Designing a nanobody against the FKBP-type domain of trigger factor

The target is the FKBP-type prolyl isomerase domain of Bacillus mycoides trigger factor, a chaperone that helps new proteins fold. The site combines aromatic residues on its strands with surrounding loops and a bit of helix.

Target sequence: GDTAVIDFEGFVDGEAFEGGKGENYSLAIGSGTFIPGFEEQVIGLKSGDSKEVEVSFPEEYHAAELAGKPATFKVTIHEIKTKELP

Starting nanobody: EVQLLESGGGEVQPGGSLRLSCAASGFSVDDNDMSWYRQAPGKQREWVSTIEYFGGIYYAESVKGRFTISRDNAKNTLYLQMSSLRAEDTAVYYCAKPRGIYGSAKTSDIDYWGQGTLVTVKP

All structures and outcomes here are a model's predictions, with no experiment behind them. Numbering is sequential along each chain, not by an antibody scheme. Each round mutates the running best nanobody, at first the starting design, within its binding loops, CDR1 to CDR3.

1. Q: What happens on mutating tyrosine 102 to valine in CDR3? A: Predicted affinity decreases. The tyrosine nestles among the target's Phe8, Phe34, Ile35, Phe57, Tyr61 and Phe73 and hydrogen-bonds to the Gly19 backbone. With valine, the model finds no reliable placement for the binder. Valine is probably too short to fill this aromatic pocket, and it has no hydroxyl.

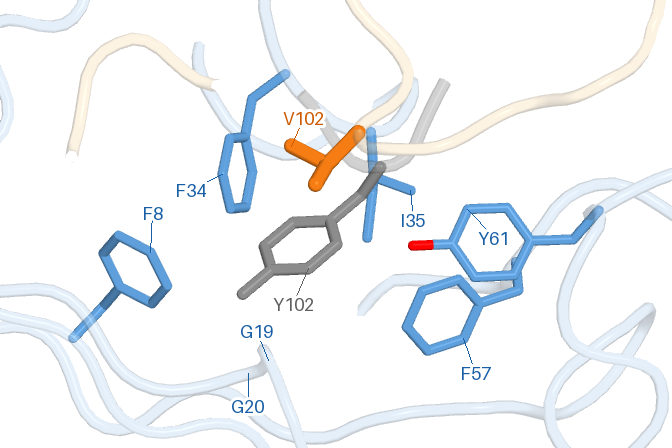
Tyrosine 102 to valine, with the old side chain gray, the new one orange and target residues, including Phe8, Phe34 and Phe57, blue. Only one of the repeated predictions is pictured each time, with dashes for its possible hydrogen bonds; some don't hold up in repeat predictions, and the text doesn't count them.

2. Q: What about glycine 100 to asparagine with tyrosine 102 to phenylalanine, both in CDR3? A: The pair ranks about level with the running best and is not kept. Glycine only grazes target Thr33, whereas asparagine rests on it and hydrogen-bonds to the Gly32 and Thr33 backbones. Phenylalanine still occupies the pocket but loses the bond to target Gly19. A gain may offset a loss, or both may matter little.

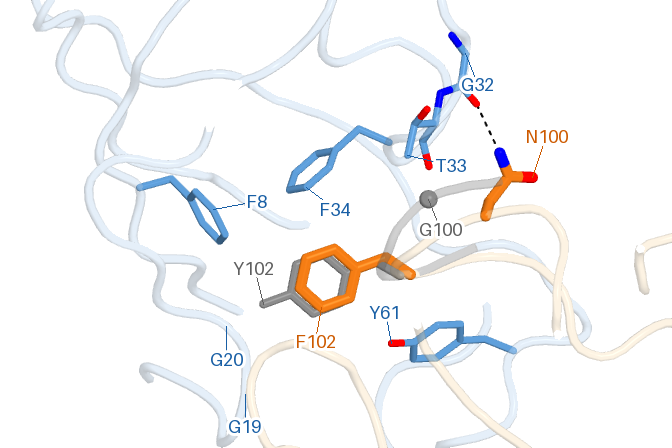
Glycine 100 to asparagine and tyrosine 102 to phenylalanine, near target Gly19, Gly32 and Thr33.

3. Q: How does serine 28 to threonine fare in CDR1? A: Predicted binding is essentially unchanged, and serine stays. Neither residue makes lasting contact with the target, so the extra methyl group presumably has nothing to engage.

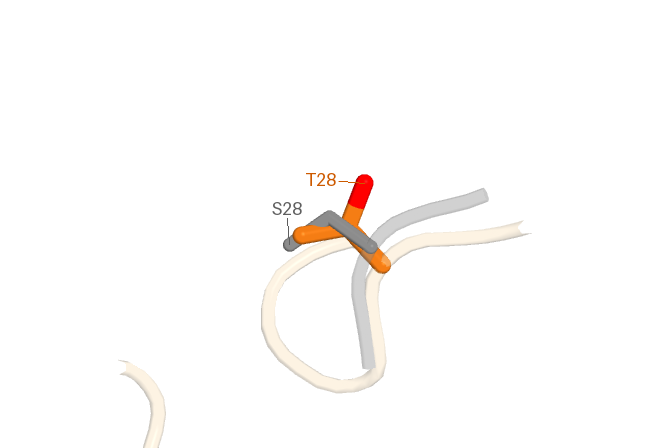
Serine 28 to threonine, with no target residue near enough to draw.

4. Q: What follows from tyrosine 58 to aspartate in CDR2 with lysine 106 to isoleucine in CDR3? A: The variant ranks worse. The tyrosine lies against target His62 and Ala63, and the lysine against Glu60; the mutant gives no dependable complex. Losing either a broad ring or a positive charge beside an acid could be responsible.

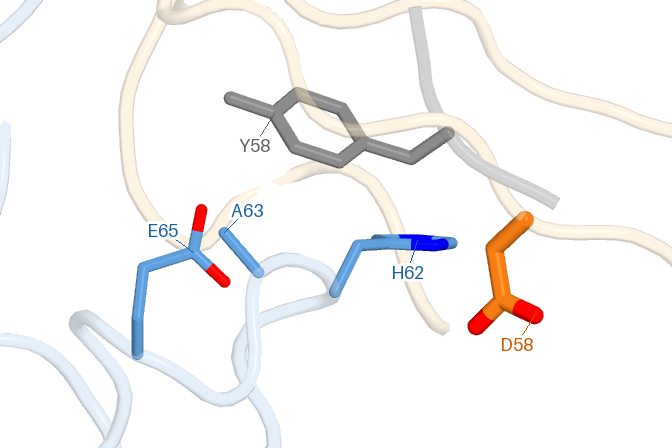
Tyrosine 58 to aspartate, near target His62, Ala63 and Glu65.

5. Q: And lysine 106 to arginine alone? A: Predicted affinity holds about steady, so lysine remains. Arginine keeps the contact with target Glu60 and adds a salt bridge to it. Surface charge pairs often yield little because water competes for both partners, which may apply here.

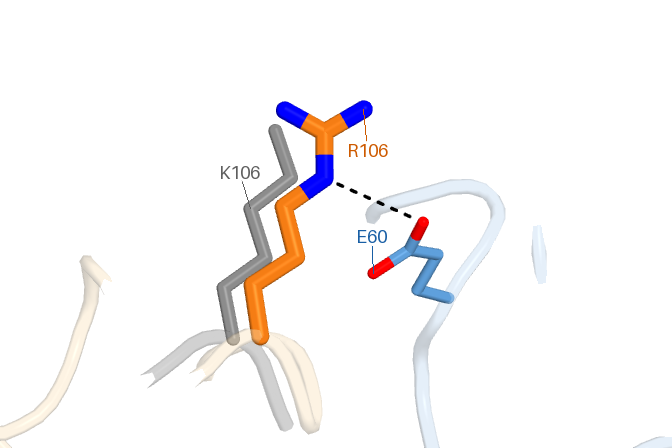
Lysine 106 to arginine, beside target Glu60.

6. Q: What comes of phenylalanine 54 to serine in CDR2 with lysine 106 to phenylalanine? A: By the model, this design is less likely to bind. The binder's Phe54 covers target Phe8, Gly19, Gly22 and Tyr25, a surface that little serine could hardly span. The mutant's position is uncertain, however, and removing the lysine beside target Glu60 may also contribute.

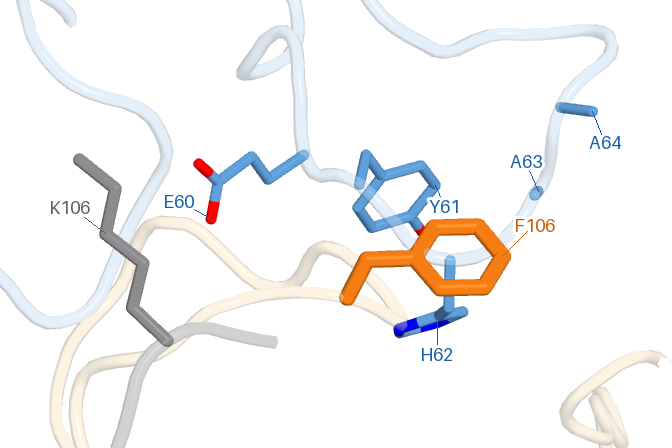
Lysine 106 to phenylalanine, overlaid on the earlier design's pose near target Glu60, Tyr61 and His62.

7. Q: How about glutamate 52 to tyrosine in CDR2 with glycine 100 to arginine? A: Predicted affinity increases, making this the running best. Where glycine offers almost nothing, arginine stretches along target Gly32, Thr33 and Pro36 and hydrogen-bonds to the Phe34 backbone. Tyrosine trades glutamate's hydrogen bonds to target Tyr61 and His62 for packing against Tyr61. Elsewhere, binder Tyr58 reaches target Glu65, while binder Thr50, Tyr102 and Ser104 lose some packing. Arginine looks the likelier contributor, but this round cannot separate the mutations.

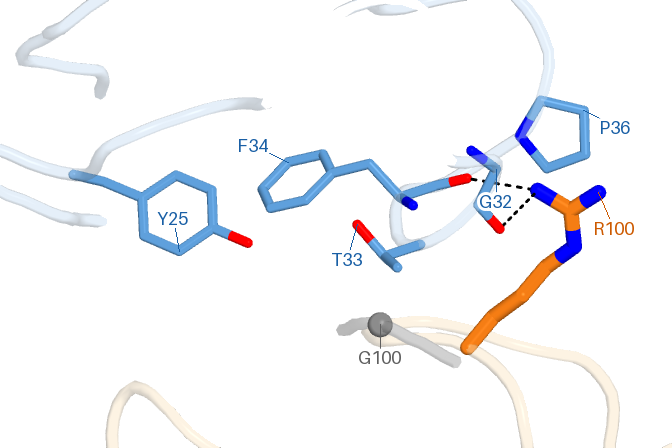
Glycine 100 to arginine, near target Gly32, Thr33, Phe34 and Pro36.

8. Q: What does glycine 103 to proline do in CDR3? A: It ranks far worse. Glycine merely brushes target Tyr61, so lost contact hardly explains the result, and the mutant cannot be placed with confidence. Proline restricts the backbone and may prevent the loop shape that seats neighbouring Tyr102.

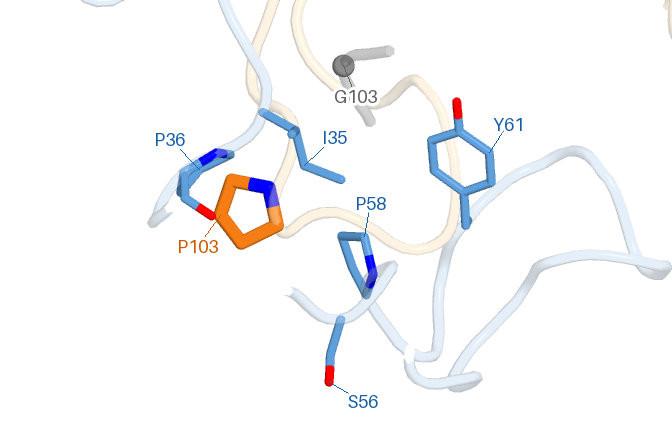
Glycine 103 to proline, overlaid on the earlier design's pose near target Ile35, Pro58 and Tyr61.

9. Q: What results from tyrosine 52 to glutamate with arginine 99 to glutamate in CDR3? A: This scores above the running best and replaces it. The restored Glu52 again hydrogen-bonds to target Tyr61 and His62, and both it and binder Thr50 lean on that histidine, though binder Tyr58 leaves target Glu65. The binder's Arg99 has no stable contact, and Glu99 only skims target Gly32 and Thr33. The recovered bonds may explain the gain, but so might the charge reversal beside binder Arg100.

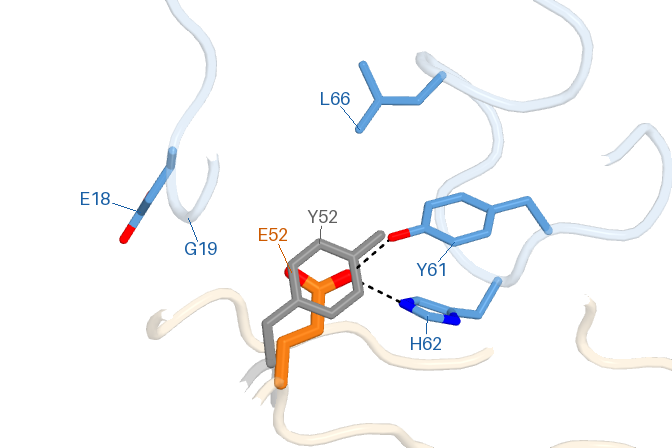
Tyrosine 52 to glutamate, near target Tyr61 and His62.

10. Q: How do phenylalanine 54 to leucine and glycine 56 to alanine fare in CDR2? A: Predicted binding is much weaker. Leucine retains target Phe8, Gly19 and Gly22 and adds Lys21, but loses the rings of Tyr25 and Phe34. Alanine, like glycine, scarcely meets the target. Lost aromatic packing is a plausible cause, although alanine could also strain the loop.

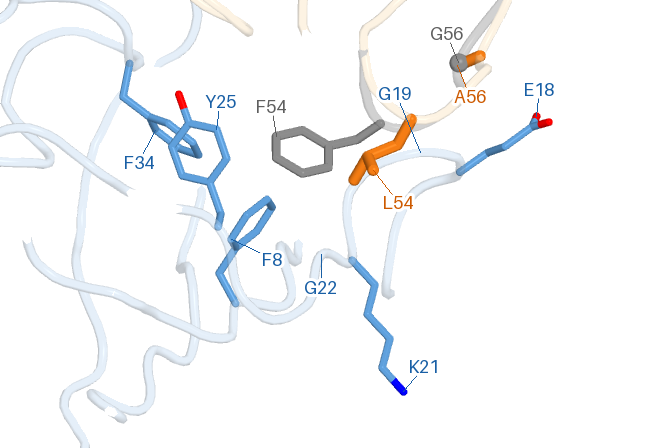
Phenylalanine 54 to leucine and glycine 56 to alanine, near target Gly19, Tyr25 and Phe34.

11. Q: What about glutamate 52 to isoleucine with tyrosine 58 to tryptophan? A: Together they score below the running best. Isoleucine touches target Gly19, but its side chain cannot hydrogen-bond to Tyr61 or His62. Tryptophan keeps target Ala63 and bonds to Glu65, yet leaves His62. Binder Ile101 also loses its backbone bond to target Ile35. A looser hold on the histidine may be part of the cost.

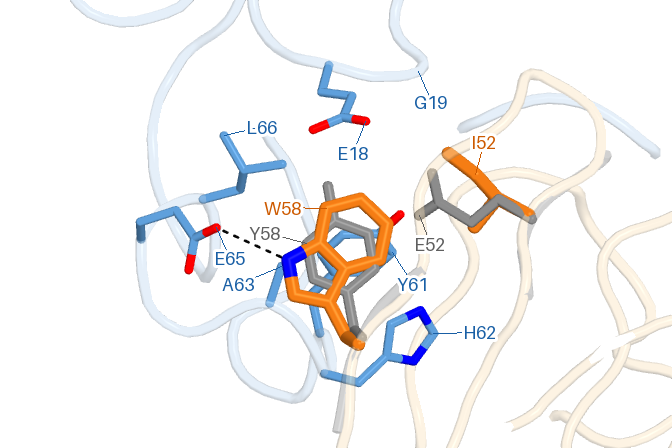
Glutamate 52 to isoleucine and tyrosine 58 to tryptophan, near target Tyr61, His62 and Glu65.

12. Q: What is the effect of alanine 105 to threonine in CDR3? A: Predicted binding is stronger, and the mutation joins the running best. Threonine preserves alanine's backbone bond to target Glu60 and its contact with His62. It adds a side-chain hydrogen bond to the Glu60 backbone and packing against Tyr61. Its hydroxyl and methyl groups seem well suited to a spot offering both exposed backbone and rings.

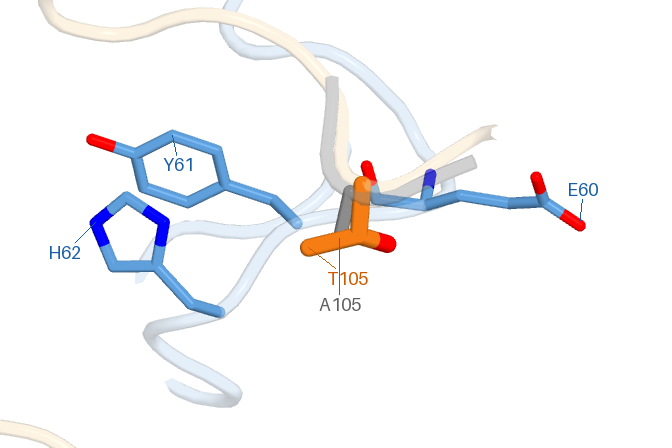
Alanine 105 to threonine, beside target Glu60, Tyr61 and His62.

13. Q: Where do threonine 105 to arginine and lysine 106 to histidine lead? A: Predicted affinity decreases. Both new residues touch target Glu60, and the backbone pairing survives, but threonine's side-chain bond and its packing against target Tyr61 and His62 disappear. New contacts from binder Tyr102 and Ser104 apparently do not compensate. The histidine's share is unknown.

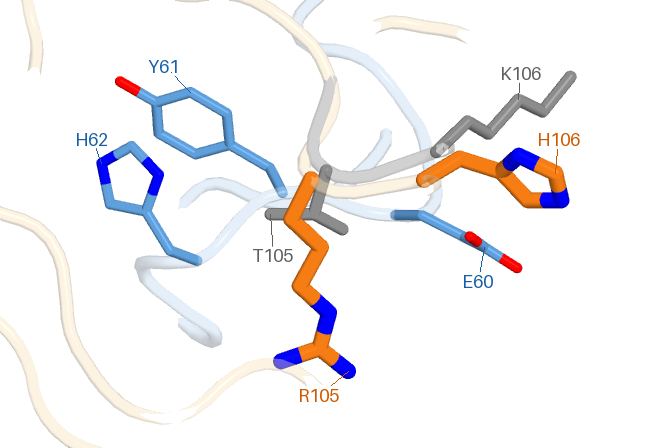
Threonine 105 to arginine and lysine 106 to histidine, beside target Glu60, Tyr61 and His62.

14. Q: What happens with arginine 100 to asparagine? A: The design scores far below the running best. Asparagine keeps the hydrogen bonds to the target's Gly32 and Phe34 backbones but loses the packing along Gly32, Thr33, Phe34 and Pro36. This single mutation suggests that arginine's long side chain, and perhaps its charge, supplies something those bonds alone cannot.

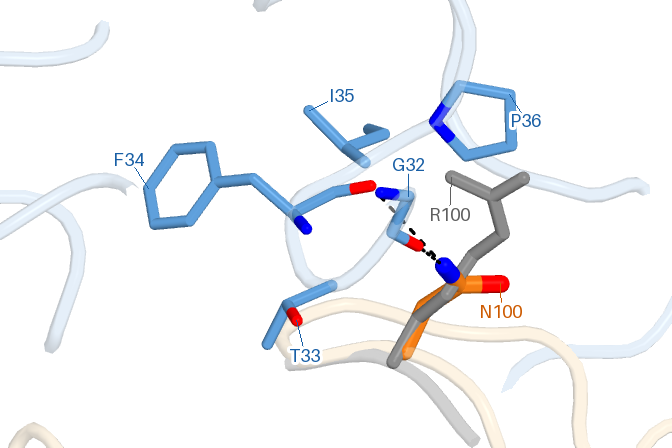
Arginine 100 to asparagine, beside the target loop from Gly32 to Pro36.

15. Q: And glutamate 52 to arginine with tyrosine 102 to aspartate? A: The model rates this much less likely to bind. No trustworthy arrangement emerges to inspect. Aspartate would put a charge in the hydrophobic pocket, while arginine would reverse the charge facing target Tyr61 and His62. Either could be costly.

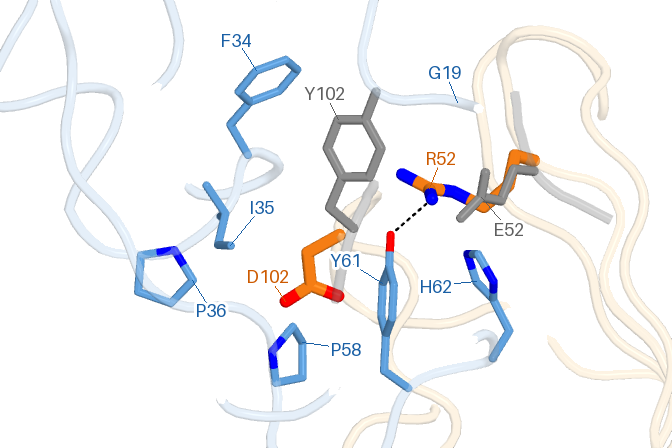
Glutamate 52 to arginine and tyrosine 102 to aspartate, near target Phe34, Tyr61 and His62.

16. Q: How does glutamate 52 to aspartate fare with tyrosine 102 to phenylalanine? A: Predicted affinity decreases sharply. The shorter aspartate loses the bonds to target Tyr61 and His62, and phenylalanine fills the pocket without bonding to Gly19. Binder Phe54 also slips off target Tyr25 and Phe34, and binder Thr105 loses its side-chain bond. Since phenylalanine is tolerated in round 2, the shortened acid is the stronger suspect, though the surrounding sequence differs.

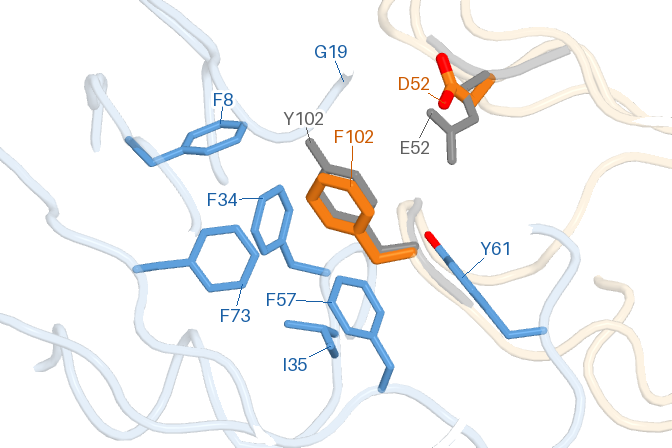
Glutamate 52 to aspartate and tyrosine 102 to phenylalanine, near target Gly19, Phe34 and Tyr61.

17. Q: What if tyrosine 102 to phenylalanine comes with threonine 105 to proline? A: This pair ranks far worse. The model settles on no convincing complex. Both mutations remove hydroxyls that bond to the target backbone, at Gly19 and Glu60 respectively. Proline also lacks a backbone amide hydrogen, so it may disrupt the pairing with Glu60.

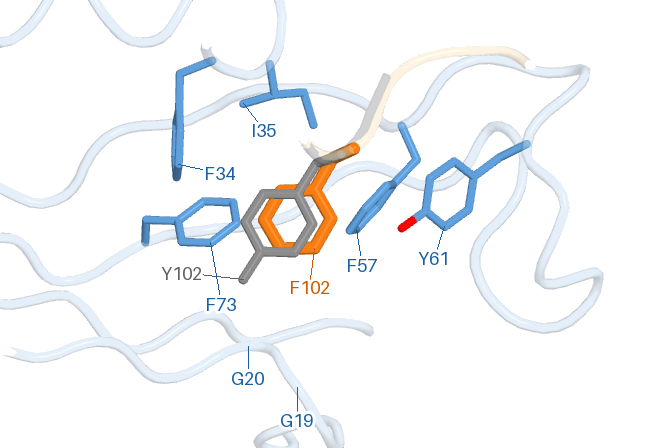
Tyrosine 102 to phenylalanine, among target Gly19, Phe34, Phe57 and Phe73.

18. Q: What comes of threonine 50 to leucine in CDR2 with lysine 106 to tyrosine? A: Predicted binding is far weaker. Threonine sits against target His62 and lysine against Glu60, but the mutant's contacts cannot be read reliably. Leucine may crowd the histidine, or tyrosine may be a poor partner for the acid.

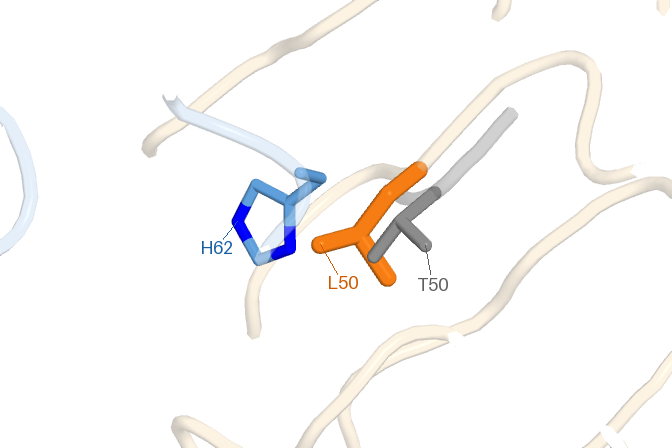
Threonine 50 to leucine, beside target His62.

The best design overall comes from round 12 and carries arginine 99 to glutamate, glycine 100 to arginine and alanine 105 to threonine. It ranks far better than the start, and its interface is predicted with confidence.

Final nanobody: EVQLLESGGGEVQPGGSLRLSCAASGFSVDDNDMSWYRQAPGKQREWVSTIEYFGGIYYAESVKGRFTISRDNAKNTLYLQMSSLRAEDTAVYYCAKPERIYGSTKTSDIDYWGQGTLVTVKP

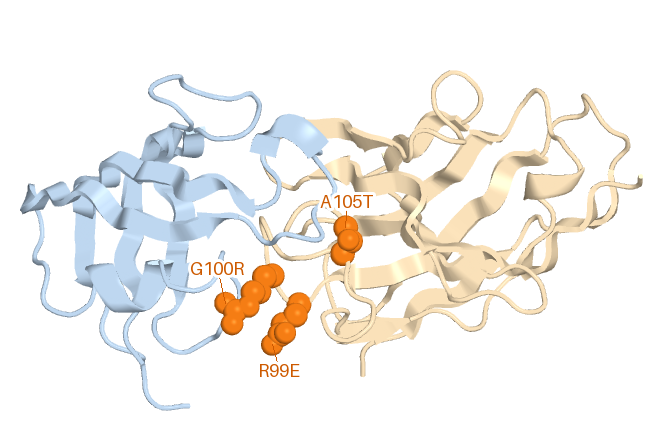
The whole final complex, with the target pale blue, the binder pale orange and the side chains that differ from the start as orange spheres.

The predictions favor a binder that fills the target's aromatic pocket and grips the loops around it. In CDR3, that means an aromatic ring at 102, with tyrosine the best supported, a long arginine at 100 along the target's Gly32 to Pro36 loop, and a compact threonine at 105 against Glu60 to His62. The binder's Ile101 adds hydrophobic packing and backbone bonds, while the value of its Glu99 is never isolated.

In CDR2, they favor phenylalanine at 54 against target Tyr25 and Phe34, and glutamate at 52, long enough to hydrogen-bond to target Tyr61 and His62. The binder's Trp47, Thr50 and Tyr58 surround that histidine. At binder position 106, lysine and arginine serve about equally.

The clearest things to avoid, by the model, are a small side chain such as valine at 102, proline at 103 and shortening Arg100 to asparagine. Shrinking binder residues 52, 54 or 58, enlarging 50, putting arginine or proline at 105 and removing the charge at 106 also look unfavorable, though that evidence comes only from paired mutations.